# Fitting a nanobody to a bacteriocin immunity protein

An arginine on a helix of the target, a bacteriocin immunity protein from Bacillaceae, met both CDR1 and CDR3 of the starting nanobody. Acidic side chains, a leucine and the target's C-terminal end made up much of the remaining site.

Target sequence: MTSEHLLAAYQTLWLNRSFAPKQSMTSEDQLREAILKDLRDEMTHPRVRQTPYVKYHLGIKRILNSSLSSDEKVALTSLYTNLLDSCI

Starting nanobody: EVQLVESGGGLVQPGGSLRLSCAASGFAVRVYSMGWFRQAPGQEREFVAWINGAAGRTYYSDSAKGRFTISRDNAKNTVYLQMNSLKPEDTGVYFCAKSGGSSYRDRSSFSWGQGTQVTVSS

Here is the predicted structure of the unmutated complex.
């Protein structure tokens, strides 16, 4: 499964979110950045941001409750788990 | 294409300082964990310093603690190792590493630079 495929799959989880392309970043870098921004709650006002642990739990539930394939769910869950460690 | 290019090595006297640079291309340093390893002749590469992804938390080997500082400049896409109070046992080739994972203990996903020689001698 390519990083382009996985990035596109991830983006379908966010119905009201726009994902602007970043010409200087690979699809792998873009996916990692998007997940890191979610885990750090960067779309929320700094004063009321949730912890990476809470965001991880919510992110995993979003992935698992989605219509994504089993392979996509495993890949995204693995990446969330790996990237959580780099947020704490 | 991923490239890591180390620079800043050289010959220095005991007690001296050096600053190593690792210029990265083909990926953004801010979204990966990265670090420094060193290798003396006839030895395995040993862990020196690590900076994890977005949080930027740093880790050091026992021999580096208090003397070395890892840092990064996301705008320049570069990771640094400031080495102070250098000792002869710090002599070796210093390698920059990029990890697809988060742990300096799991080298299976590492990309490596070519290395830069550091020699600490009277």
């Amino acid at each position: 499964m390519t990083s382009e495929h996985l990035l596109a799959a991830y983006q379908t989880l966010w119905l009201n979110r726009s994902f602007a392309p970043k010409q200087s970043m690979t699809s792998e870098d873009q996916l990692r950045e998007a997940i890191l921004k979610d885990l750090r709650d960067e779309m929320t006002h700094p004063r009321v941001r949730q912890t990476p642990y809470v965001k991880y739990h919510l992110g995993i539930k979003r992935i698992l409750n989605s219509s994504l394939s089993s392979d996509e769910k495993v890949a995204l869950t693995s990446l969330y788990t790996n990237l959580l460690d780099s947020c704490i | 294409e991923v490239q890591l290019v180390e620079s800043g090595g050289g010959l220095v006297q005991p007690g001296g300082s050096l600053r190593l640079s690792c210029a990265a291309s083909g990926f953004a340093v801010r979204v990966y964990s990265m670090g420094w390893f060193r290798q003396a002749p006839g030895q395995e590469r040993e862990f020196v310093a690590w900076i994890n992804g977005a949080a930027g938390r740093t880790y050091y080997s026992d021999s580096a603690k208090g003397r070395f500082t890892i840092s990064r400049d996301n705008a320049k896409n570069t990771v640094y190792l400031q080495m102070n109070s250098l000792k002869p046992e710090d002599t070796g080739v210093y390698f920059c590493a990029k990890s697809g994972g988060s742990s300096y203990r799991d080298r299976s996903s590492f990309s490596w630079g070519q290395g830069t020689q550091v020699t600490v001698s009277s």

All structures and binding effects here were computational predictions, with nothing measured experimentally. Numbering runs sequentially along each chain and follows no antibody scheme. Each variant was made from, and compared with, the best design so far, called the parent.

## CDR2 and the target's C-terminal end

The edit A54E replaced a binder alanine that rested against target Leu36. The predicted effect was strongly negative. No reliable pose emerged, perhaps because this loop could not accommodate a long, charged side chain beside the leucine.

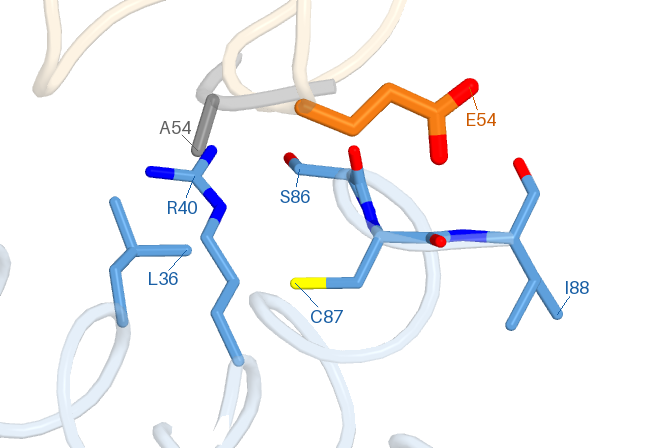
Close-up of A54E, with the old side chain gray, the new one orange, and target Leu36, Arg40 and Ser86 to Ile88 blue. In every panel, a dashed line is a polar contact in that particular model; a bond that most other predictions lack is treated as absent in the text.

G53I/A54E/A55G combined that glutamate with edits on either side. Binder Gly53 had grazed target Ser86, while Ala55 had formed a backbone hydrogen bond with that serine and touched target Cys87. This variant far outperformed the start in silico and became the parent.

Binder Ile53 took over the backbone bond and packed against target Leu36 and Ser86, the Glu54 backbone bonded to target Arg40, and Gly55 made only light contact. Elsewhere, hydrogen bonds formed to target Asn82, Ser86 and Ile88, while binder Gly100 lost its bond to target Arg32. The edits probably reshaped the loop together, so none could be credited alone.

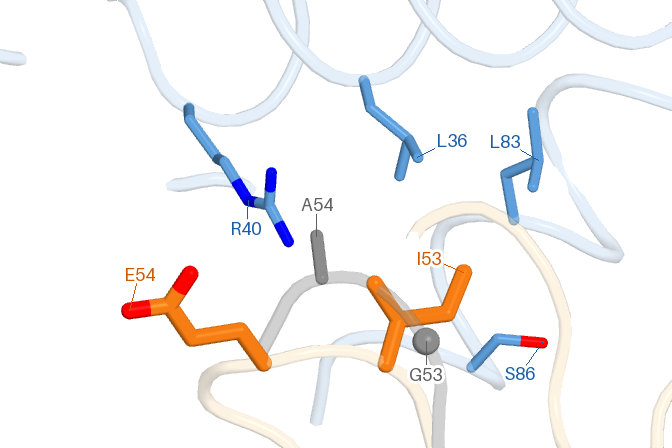
G53I and A54E with target Leu36, Arg40, Leu83 and Ser86.

## CDR1 and CDR2 along the Arg32 helix

Binder Val31 lay against target Asp29, Arg32, Glu33 and Leu36, and V31I lengthened it by one carbon. The edit was predicted to be harmful. Isoleucine kept the backbone bond to target Arg32 but stopped packing against Arg32 and Glu33, suggesting a poorer match of shape.

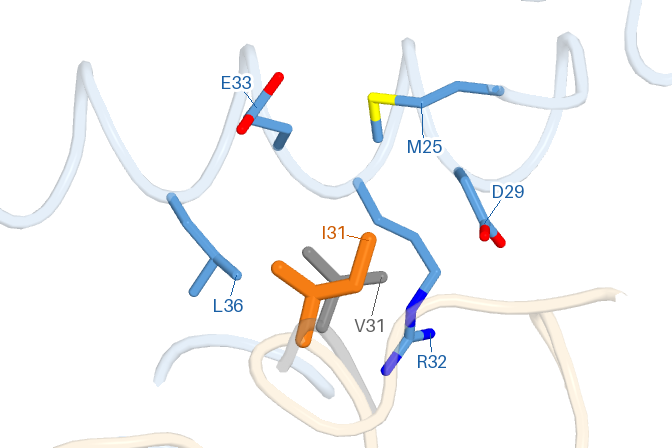
V31I with target Asp29, Arg32, Glu33 and Leu36.

R30G/Y32A/S99G trimmed three binder side chains. Arg30 had formed a salt bridge with target Glu33, Tyr32 had hydrogen-bonded to target Glu28 and Asp29, and Ser99 had brushed target Arg32. The variant underperformed badly in silico and had no dependable pose. Removing partners for the acidic helix was a plausible cause, although the edits were not separated.

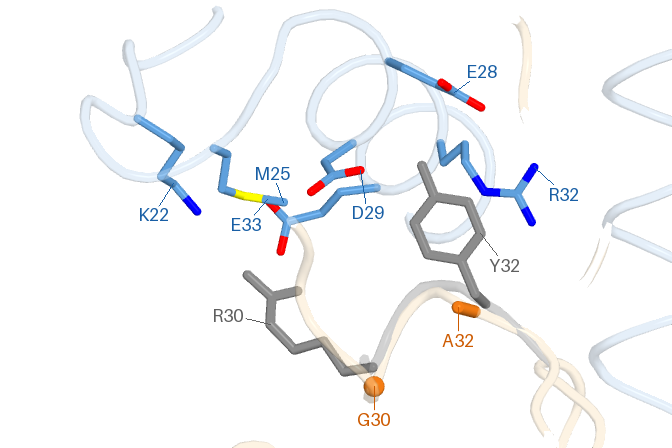
Y32A and R30G laid onto the parent's pose, with target Glu28, Asp29, Arg32 and Glu33.

I53A shortened the binder side chain that covered target Leu36 and Ser86. It was predicted to be harmless but no improvement, so the parent kept Ile53. Alanine only skimmed those residues and lost the backbone bond to target Ser86, while binder Ser102 gained a hydrogen bond to target Asp85. Such rearrangement may have offset the losses.

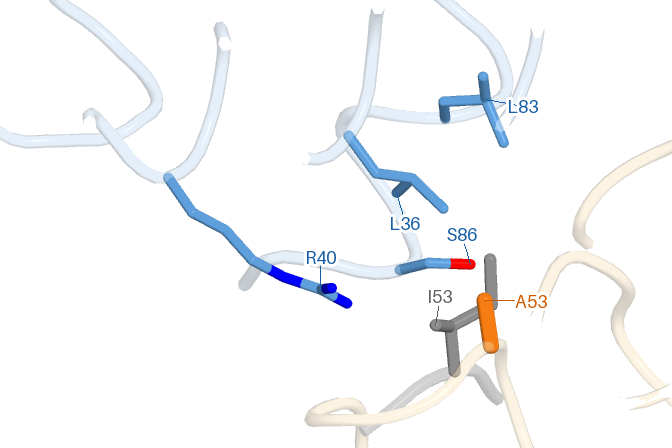
I53A with target Leu36, Arg40, Leu83 and Ser86.

Y32D exchanged the binder tyrosine, which leaned on target Arg32 and bonded to Glu28 and Asp29, for aspartate. A large negative effect was predicted, and the complex could not be placed with confidence. The edit probably cost the ring's packing and also set a negative charge beside the target's carboxylates.

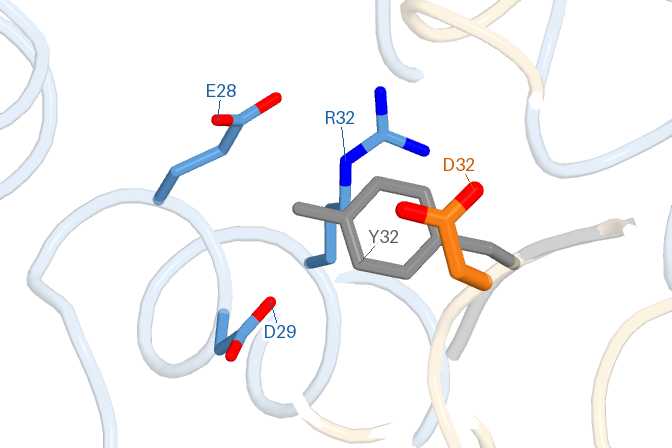
Y32D with target Glu28, Asp29 and Arg32.

## CDR3 and CDR1 against the helices

G101T added a side chain where the binder backbone had hydrogen-bonded to target Asn82. The predicted effect was positive, and the edit was carried forward. Thr101 itself touched target Asn82 and Ser86 only lightly, but binder Gly100 regained its bond to target Arg32, and Ser102 settled against target Asp85 and Ser86. Hydrogen bonds to target Glu28, Ser86 and Ile88 were lost. Threonine restricts the backbone more than glycine does and may have helped by positioning its neighbors.

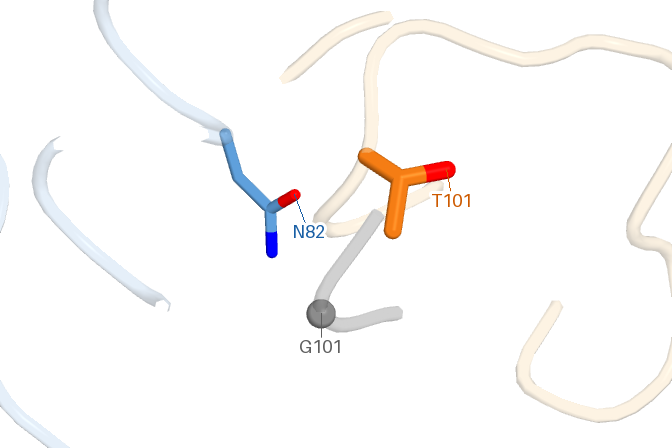
G101T near target Asn82, with the old binder laid onto the new pose.

V31L moved the branch point outward in the binder side chain that met target Asp29, Arg32, Glu33 and Leu36. This variant outperformed the parent in silico and replaced it. Leucine retained packing with target Asp29 and Glu33 and the backbone bond to Arg32. Binder Arg30 no longer lay near target Met25 or the like-charged Lys22. Reduced repulsion, or keeping the Glu33 contact that isoleucine had lost, might explain the gain.

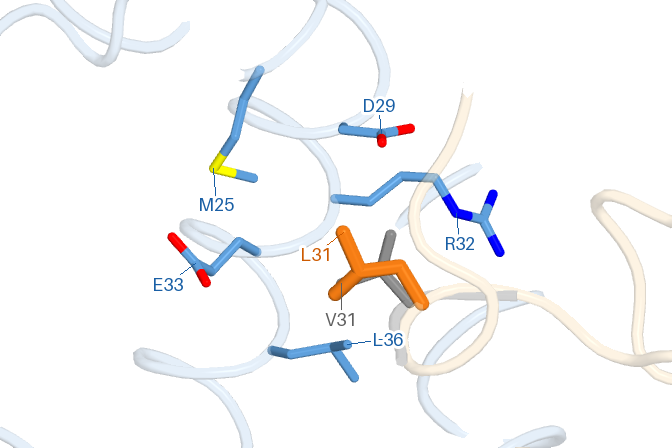
V31L with target Met25, Asp29, Arg32, Glu33 and Leu36.

## Small residues facing the C-terminal region

Binder Gly56 had only fleeting contact with target Ser86, Cys87 and Ile88 before G56D made it an aspartate. The edit was predicted to be very harmful. Asp56 found no lasting partner, and binder Glu54 traded its backbone bond to target Arg40 for a salt bridge. Packing against target Ser86 and Cys87 also diminished, suggesting that the loop's shape depended on glycine.

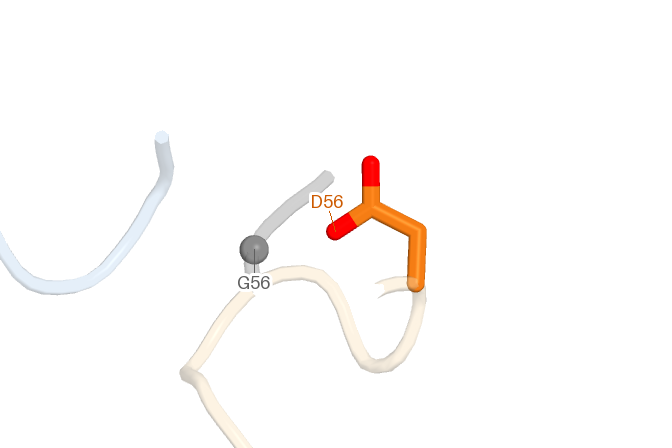
G56D, with the old binder laid onto the new pose.

S102R placed a long cation where the binder serine had nestled against target Asp85 and Ser86. It underperformed in silico. The arginine reached target Ala75 instead of pairing with Asp85, and binder Gly100 lost its bond to target Arg32. It may have been too large for the serine's place.

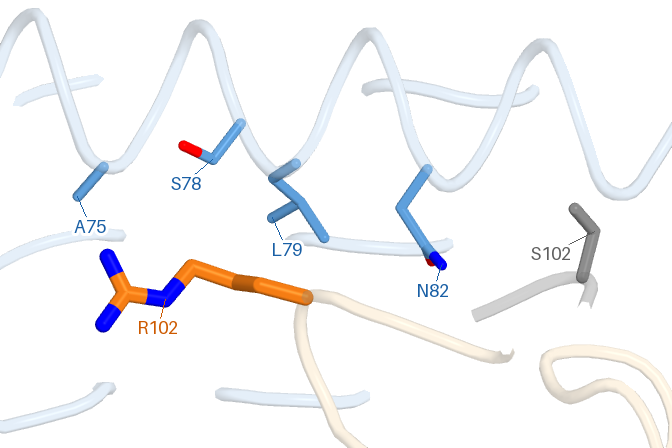
S102R with target Ala75, Ser78, Leu79 and Asn82, the old binder laid onto the new pose.

With G55Y, a ring was added to the binder glycine that grazed target Cys87 and Ile88. The predicted effect was sharply negative. Tyrosine held no stable contact, and CDR2 lost its backbone bonds to target Ser86 and Arg40, probably through distortion of the turn. A salt bridge from binder Glu54 to target Arg40 again failed to compensate.

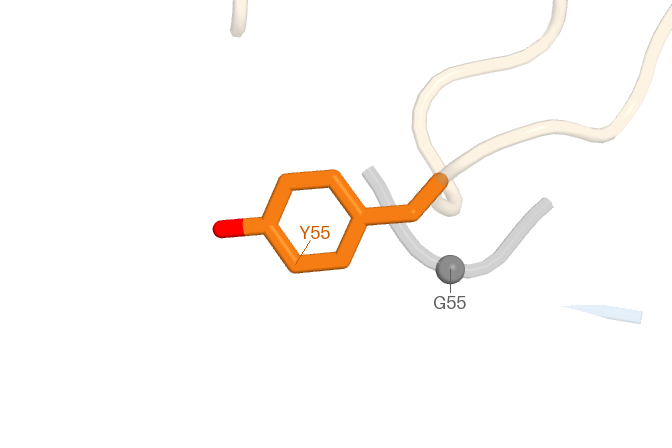
G55Y, with the old binder superimposed on the new pose.

## CDR1 position 31 and the CDR2 turn

L31D introduced an acid where the binder leucine touched target Asp29 and Glu33. This was predicted to be highly harmful, and no trustworthy pose resulted. Repulsion among the carboxylates was the likely reason.

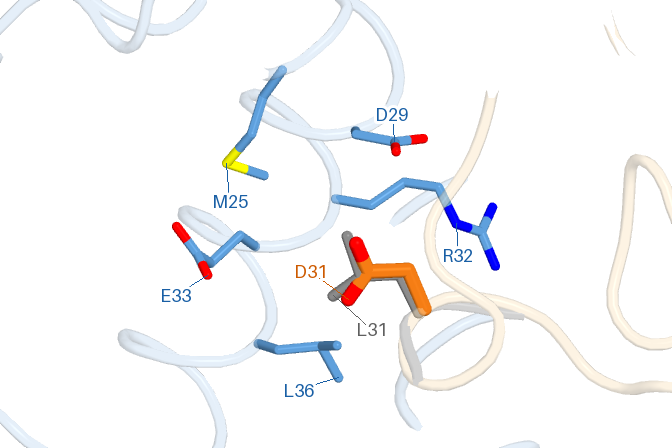
L31D laid onto the parent's pose, with target Asp29, Arg32 and Glu33.

L31I/I53L/E54A altered two binder loops. Leu31 had contacted target Asp29 and Glu33, Ile53 had covered target Leu36, Ser86 and Cys87, and the Glu54 backbone had bonded to target Arg40. In silico the variant greatly underperformed, with its placement uncertain. Ile31 had been unfavorable before, but its share here was unknown.

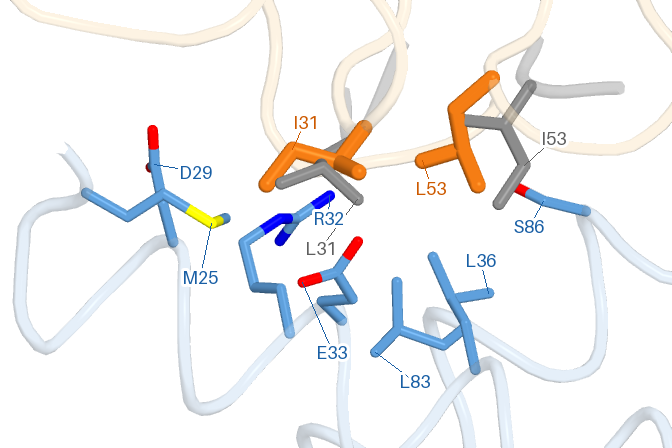
L31I and I53L with target Asp29, Glu33, Leu36 and Ser86.

G56I put a branched hydrocarbon on the binder glycine that skimmed target Ser86 to Ile88. The predicted effect was large and negative. Ile56 made no persistent contact, and although binder Arg57 engaged target Ile88, the backbone bonds to target Ser86 and Arg40 disappeared. Since acidic and nonpolar replacements fared alike, glycine's backbone freedom was probably what mattered.

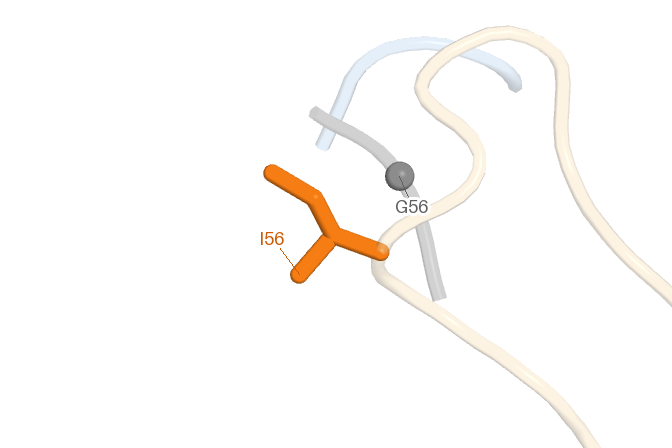
G56I, with the old binder overlaid on the new pose.

L31I/N52D/T101G spanned all three binder loops. Leu31 had rested on target Asp29 and Glu33, Asn52 on target Ser86, and Thr101, in this parent, on target Asn82. The combination was predicted to be severely harmful and gave no credible pose. It removed two previously helpful residues, so the aspartate's own effect could not be judged.

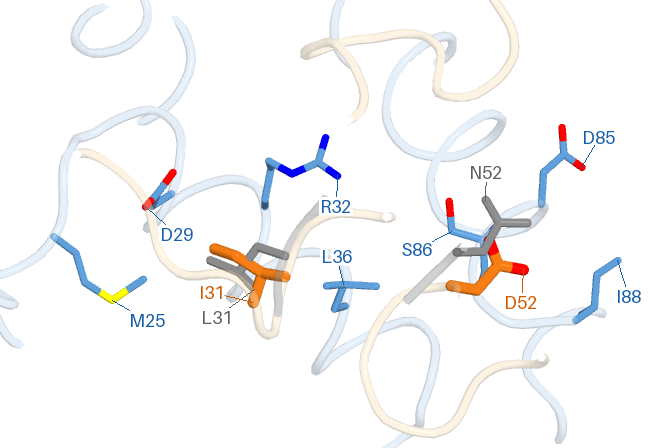
L31I and N52D with target Asp29, Arg32, Asp85 and Ser86.

E54I made a nonpolar residue of the binder glutamate whose backbone bonded to target Arg40. It underperformed by a wide margin in silico. Isoleucine packed against target Leu36, Arg40 and Cys87, but the backbone bonds to target Arg40 and Ser86 were gone. The added packing apparently came at the expense of loop geometry.

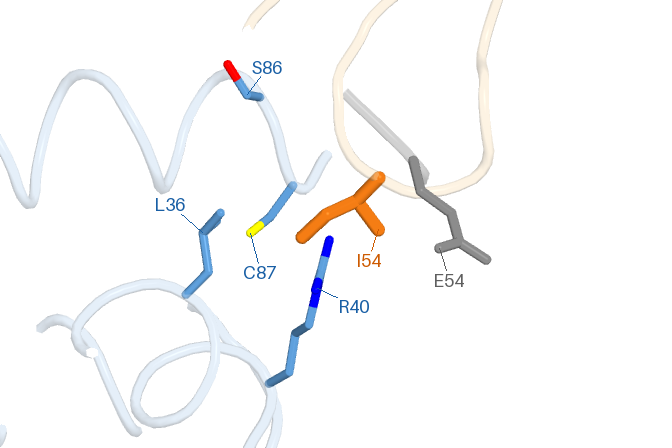
E54I with target Leu36, Arg40, Ser86 and Cys87.

E54M/G55V/S102R changed the same binder glutamate, the glycine beside target Cys87 and Ile88, and the serine against target Asp85 and Ser86. Its predicted effect was strongly negative. Met54 touched target Cys87, Val55 had no consistent partner, and Arg102 barely reached the serine's former neighbors. The backbone bonds to target Arg40 and Ser86 were again lost, suggesting a displaced CDR2, though no single edit could be blamed.

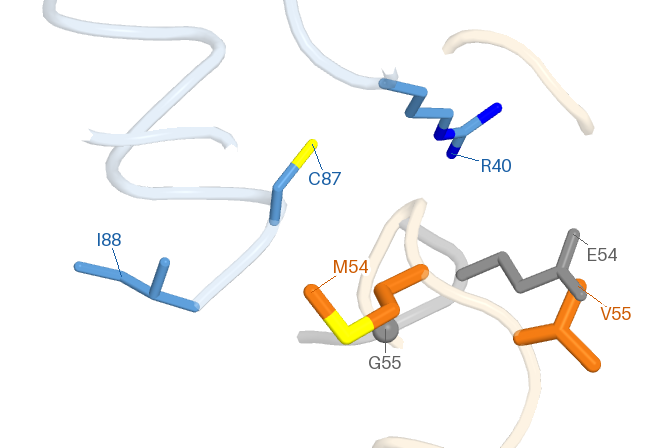
E54M and G55V with target Arg40, Cys87 and Ile88.

## The whole interface

The best design carried V31L/G53I/A54E/A55G/G101T. It far outperformed the start in silico, and its interface was predicted with confidence.

Final nanobody: EVQLVESGGGLVQPGGSLRLSCAASGFAVRLYSMGWFRQAPGQEREFVAWINIEGGRTYYSDSAKGRFTISRDNAKNTVYLQMNSLKPEDTGVYFCAKSGTSSYRDRSSFSWGQGTQVTVSS

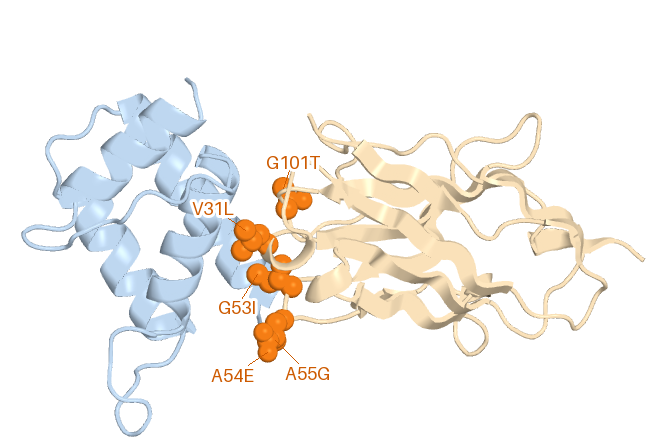
The final complex, with the target pale blue, the binder pale orange and side chains that differ from the start as orange spheres.

In CDR1, the predictions favored leucine at 31 against target Asp29 and Glu33, and tyrosine at 32 against target Glu28, Asp29 and Arg32. Binder Arg30 supplied a salt bridge to target Glu33, although it was never edited alone. In CDR3, they favored threonine at 101 and the small serine at 102, with the Gly100 backbone bonded to target Arg32.

In CDR2, they favored a turn that presented its backbone to target Arg40 and Ser86. That turn had glycines at 55 and 56, isoleucine at 53 (alanine was tolerated in an earlier parent), and glutamate at 54, which suited only the remodeled loop. The changes to avoid, by these predictions, were aspartate at binder positions 31 or 32, isoleucine at 31 or 54, arginine at 102, and bulky or charged replacements for the turn's glycines.